# Minibinder design against anaerobic ribonucleoside-triphosphate reductase-activating protein

The target is anaerobic ribonucleoside-triphosphate reductase-activating protein.

Target sequence: MTLLNLAELCPSSRSLGPGNRFILWVQGCCFNCPGCISPDWIPQKQGTLIEANHLAEIILSRPNLDGVTVSGGEPMLQAIALSELFSLLRQQRDLSIISYSGFTLAQLREKNNPHINKVLNYLDVLIDGLYIDSLNDNRGWRGSSNQTIHFLSDRHRSQADQFEQRQREVEIHLRSQTALMVGVPPTRVKQDFEKL

Starting binder: MERYRFKRPISPEEFERRFEELEEEAEGADAEEFLETAKEIFEELAGETGNYAEFLEVVRSLLRAMRDGEVIVRVIPPSEED

However plausible, the structures and binding effects described here are computed, not measured.

## Trial 1

The swaps are Y4F, F6I and P78A. Binder Y4 rests against target F193 and L196, F6 lies along target Q177–A179, and P78 grazes target L174. Predicted effect on binding: probable impairment. The starting design remains the current lead.

F4 keeps target F193 but loses L196, and I6 loses both its packing and its backbone hydrogen bond to target Q177. These losses probably outweigh a new backbone bond from A78 to target L174.

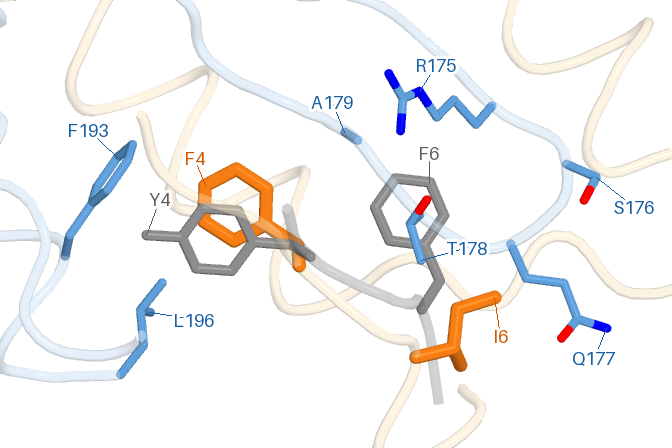
Y4F and F6I near target Q177, A179 and F193, with old side chains gray, new ones orange and target residues blue. The close-ups each come from a single predicted structure, whose polar contacts are dashed; the text goes by what most predictions agree on, which may be fewer bonds.

## Trial 2

L62A shortens a leucine touching target I172 and V189, while V71I enlarges a valine on target E169, V170 and P186. The variant's predicted affinity is about level with the current lead's, and neither swap is kept.

A62 only brushes target I172, and I71 trades target E169 for R168. Binder V73 now meets target I172, which may compensate.

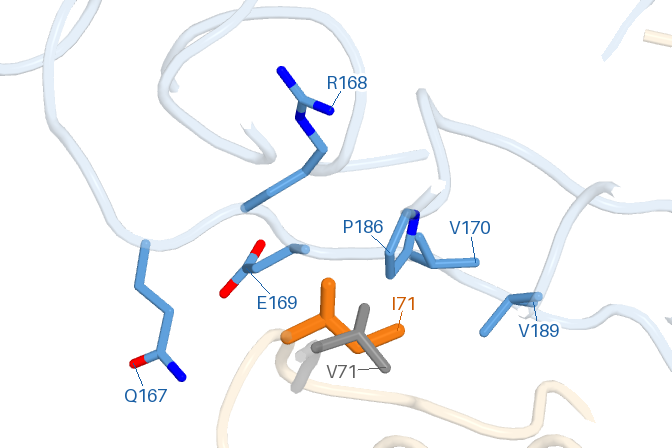
V71I beside target R168, V170 and P186.

## Trial 3

R5I, S61G and V75D replace residues that contact target T178, D192 and I172, respectively. Following these swaps, predicted binding is greatly reduced, and they are dropped.

The binder shifts, G61 loses the hydrogen bond to target D192, and binder Y4 unpairs from target A179. Placing a charge beside hydrophobic target I172 and a flexible glycine in a helix could both be costly.

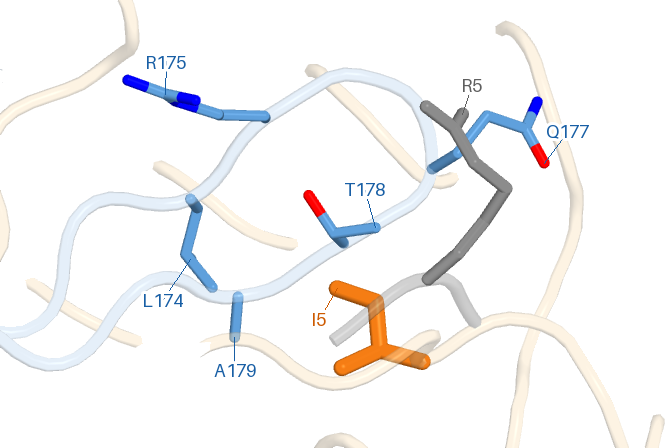
R5I beside target Q177, T178 and A179.

## Trial 4

This trial combines R3D, V73A and I76V. Binder R3 forms a salt bridge with target E8, V73 skims target V170 and I172, and I76 lies on target E171 and H173. Predicted effect on binding: probably a wash, so the current lead stands.

D3 faces the like-charged target E8, while V76 preserves the isoleucine's contacts. The salt bridge seems dispensable, though new contacts elsewhere may mask its loss.

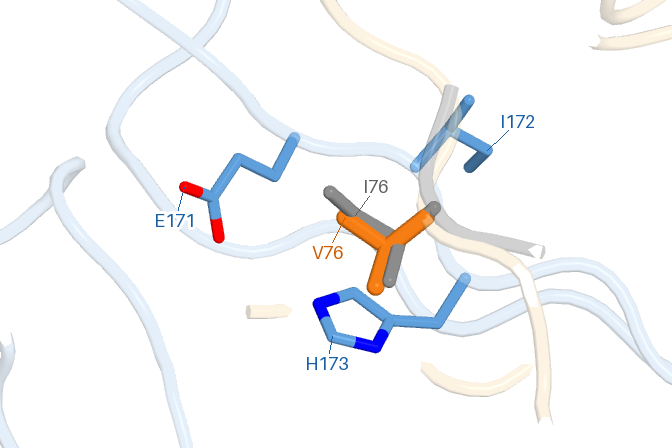
I76V beside target E171, I172 and H173.

## Trial 5

R3M replaces the arginine on target E8 and L180, and F34S replaces a helix 2 ring just within reach of target I172. The variant loses predicted affinity and is set aside.

M3 touches target E8 and T178, S34 has no stable partner, and binder V58 and V75 come off target I172. Since the R3D variant tolerates losing the salt bridge, F34S is the likelier cause, perhaps by loosening the binder's core.

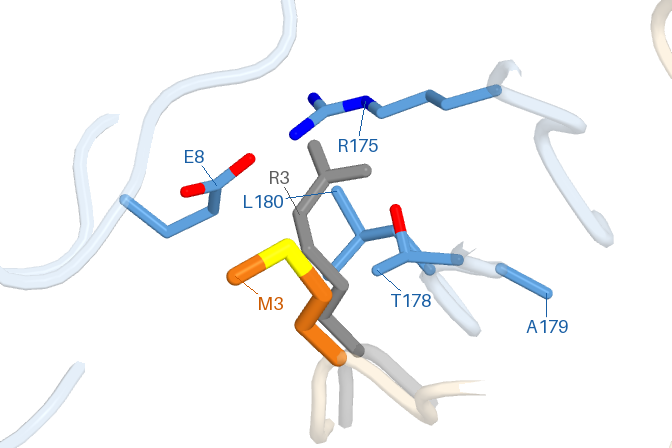
R3M near target E8, T178 and L180.

## Trial 6

Y4T and F6H replace the rings on target F193, L196 and Q177–A179, and V75Y enlarges the valine on target I172. Predicted effect on binding: severe impairment. None is carried forward.

The binder moves, leaving T4 on target T178 and H6 without a lasting contact, although Y75 reaches target I172 and L174. As in trial 1, disturbing positions 4 and 6 plausibly weakens an anchor.

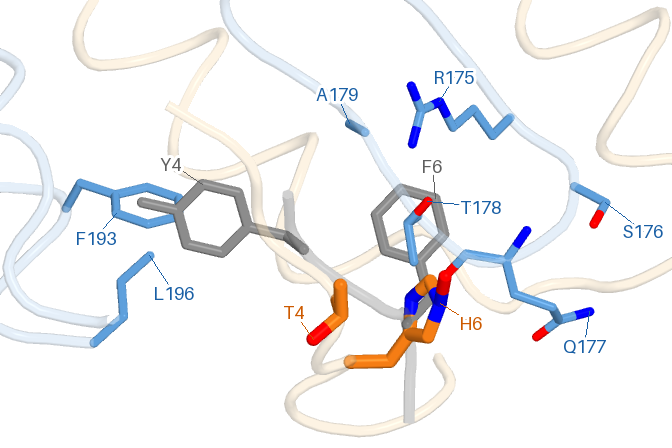
F6H and Y4T near target Q177, T178 and F193.

## Trial 7

Y52R and V58I alter helix 3, where Y52 leans on target Q177 and V58 on target I172 and F193. Following the swaps, predicted binding is essentially unaltered, and the current lead stays.

R52 hardly reaches target Q177, while I58 contacts target F193 and L196. Small gains and losses appear to cancel.

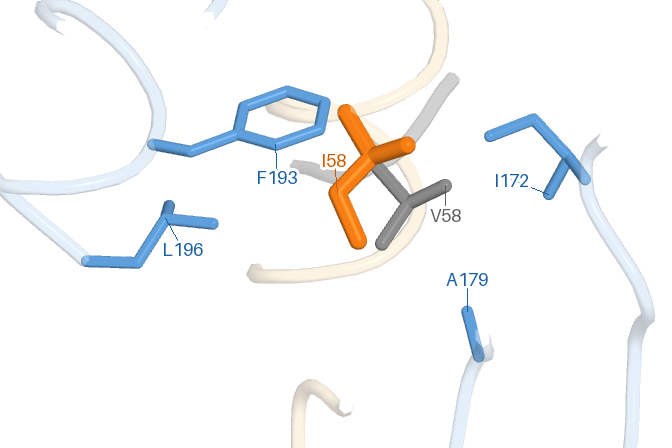
V58I among target I172, F193 and L196.

## Trial 8

E2R reverses a charge near target D40, and I41T changes a helix 2 residue touching target L174. Predicted effect on binding: probable improvement. This variant becomes the current lead.

R2 forms a salt bridge with target D40 and touches P39, while T41 stays on target L174. Relief of the repulsion between two acids is a likely reason, though neither swap is tested alone.

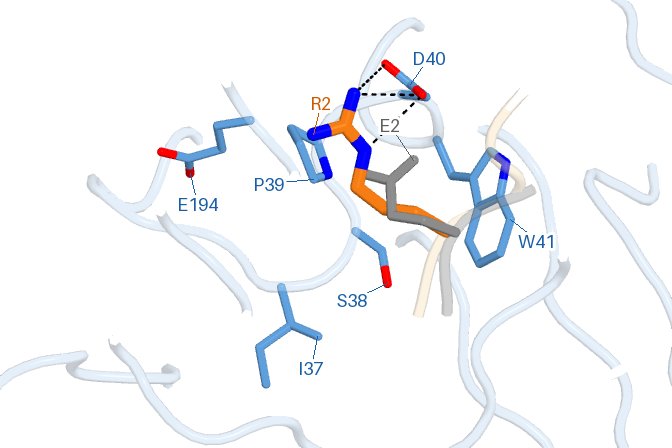
E2R beside target P39, D40 and W41.

## Trial 9

Next come K39R, R64E and V73P. Binder K39 has no regular target partner, R64 has a backbone-mediated hydrogen bond with target R188, and V73 lightly touches target V170 and I172. The variant gains predicted affinity and takes over as the current lead.

R39 stays off the target, P73 grazes target V170, and E64 sits near the like-charged target D192. These contacts do not explain the gain. An acid near target R188, or a backbone stiffened by proline, might contribute.

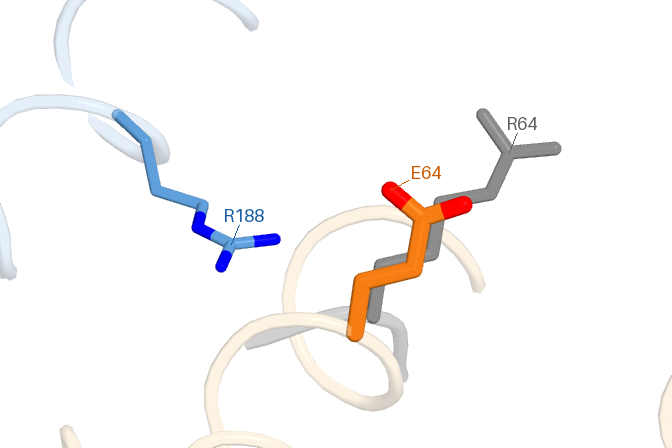
R64E beside target R188.

## Trial 10

R2A removes the side chain paired with target D40, and E70D shortens one that touches target P186 and pairs with R188. Following both, predicted binding is little changed, and neither is adopted.

Both salt bridges disappear, but A2 keeps its backbone bond to target M181, and D70 contacts target N138 and P186. This suggests that avoiding an acid at position 2 matters more than supplying a base.

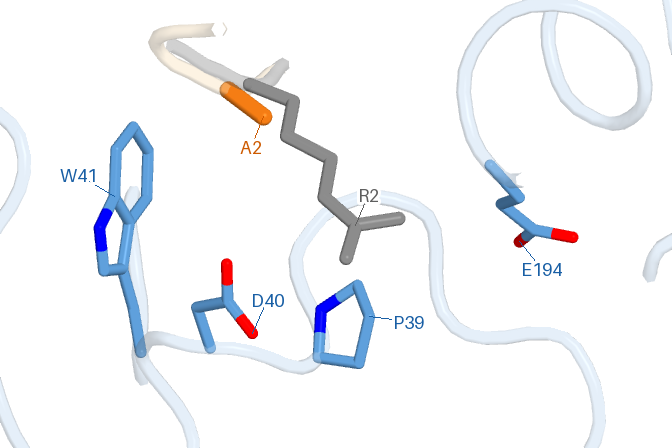
R2A beside target P39 and D40.

## Trial 11

Y52I replaces a tyrosine hydrogen-bonded to target Q177, and A65I enlarges an alanine that skims target P186, R188 and V189. Predicted effect on binding: major impairment. The current lead is retained.

I52 loses touch with the target. I65 presses against target P186, V189 and F193, while binder E70 leaves target P186 and R188. Because the Y52R variant is tolerated, crowding at position 65 is a reasonable suspect, though either swap could be responsible.

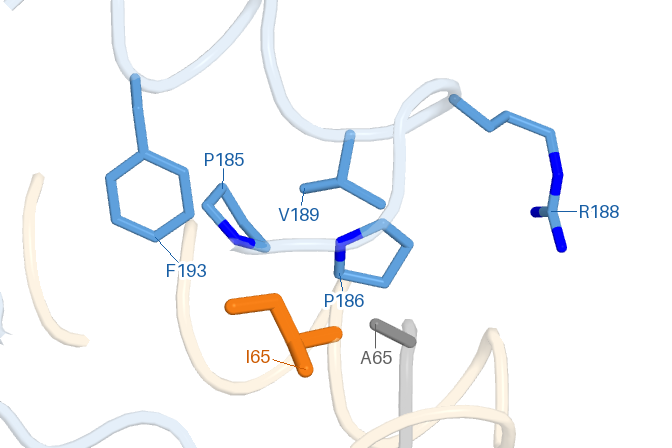
A65I among target P186, V189 and F193.

## Trial 12

The swaps are F42I, N51D and I72Y. Binder F42 and N51 make no persistent target contact, while I72 touches target Q167 and pairs with the backbone of R168 and V170. The variant shows a predicted affinity gain and becomes the current lead.

I42 now reaches target L174, D51 hydrogen-bonds to target Q177, and Y72 keeps the isoleucine's contacts. The added hydrophobic packing and polar bond may account for the gain, but the swaps' shares cannot be separated.

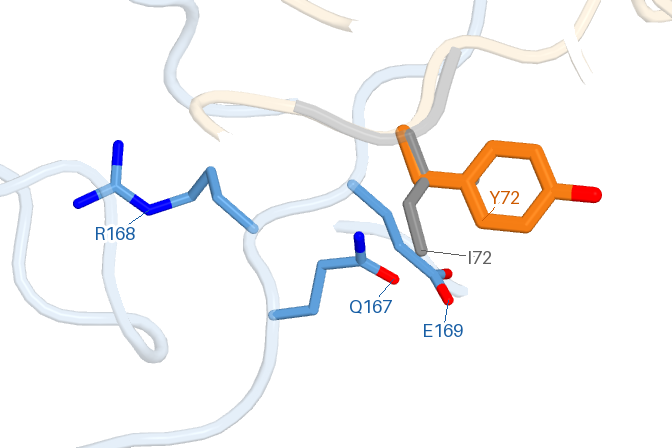
I72Y beside target Q167, R168 and E169.

## Trial 13

R17E in helix 1 and T37I and A38L in helix 2 all replace residues without stable target contacts. Following these swaps, predicted binding is reduced, and they are discarded.

Only L38 reaches the target, grazing L174, and binder D51 and Y52 lose hydrogen bonds to target Q177. Extra bulk in helix 2 may nudge helix 3 out of place.

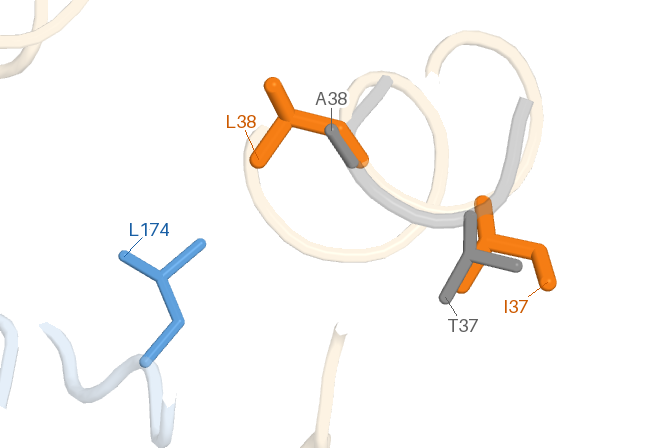
A38L and T37I near target L174.

## Trial 14

M1F, P78D and D82S alter both ends of the binder. M1 nestles against target I37, M181 and P185, while P78 touches target R175 and D82 forms a salt bridge with it. Predicted effect on binding: severe impairment, leaving the current lead in place.

F1 moves onto target E8, W25, W41 and L180, and binder R2 and R3 lose contacts. D78 still touches target R175, but S82 gives up the salt bridge. Disruption of the first strand is a likely cause, possibly compounded by the looser tail.

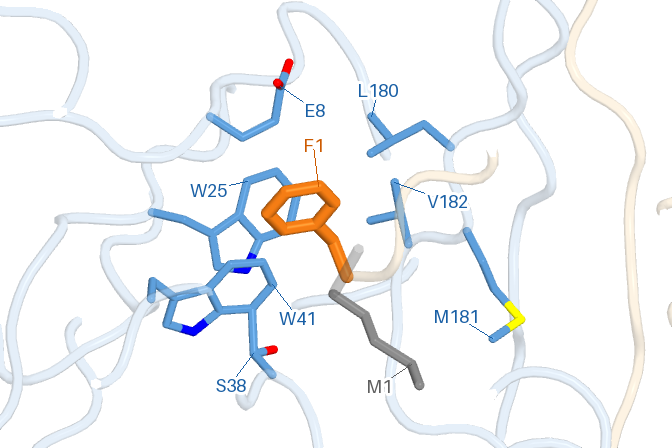
M1F near target E8, W25, W41 and L180.

## Trial 15

R8E, P12D and R17E add negative charge at binder positions that do not engage the target. The variant is roughly at parity in predicted affinity and is not kept.

The new acids also stay clear of the target, which probably explains the tolerance, even though binder R2 loses its salt bridge to target D40.

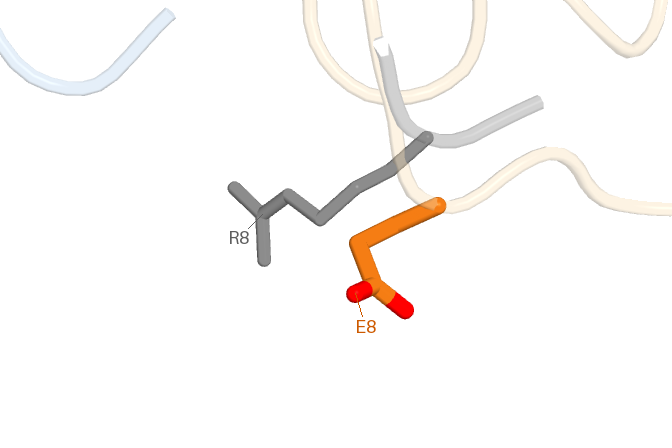
R8E, with no target residue close enough to be drawn.

## Final design

The best design comes from trial 12 and carries E2R, K39R, I41T, F42I, N51D, R64E, I72Y and V73P. Its predicted binding is far better than the starting design's, and its interface is modelled with confidence.

Final binder: MRRYRFKRPISPEEFERRFEELEEEAEGADAEEFLETARETIEELAGETGDYAEFLEVVRSLLEAMRDGEVYPRVIPPSEED

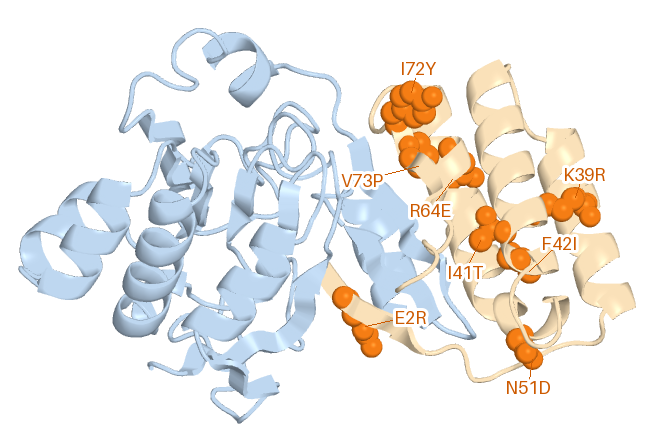
The final complex, with the target pale blue, the binder pale orange and side chains changed from the start as orange spheres.

## What this target wants

The predictions favor a binder that pairs backbone to backbone with two target strands: binder residues 1–6 along target Q177–M181, and 72–76 along target R168–L174. On the first, they favor methionine at 1, a non-acidic residue at 2, tyrosine at 4 and phenylalanine at 6. On the second, they favor compact hydrophobic residues at 75 and 76.

From the helical region, binder T41, I42, L45 and F55 surround target L174, while V58 and L62 supply nonpolar contacts to target V189, F193 and L196. Polar groups complete the modelled interface: binder D51 and Y52 bond to target Q177, S61 to target D192, the acids at 64, 68 and 70 to target R188, and D82 to target R175.

The predictions disfavor phenylalanine at binder position 1, replacing both rings at 4 and 6, serine at 34, added bulk at 38 or 65, glycine at 61, and aspartate or tyrosine at 75. Each of these cautions is inferred from swaps made in combination.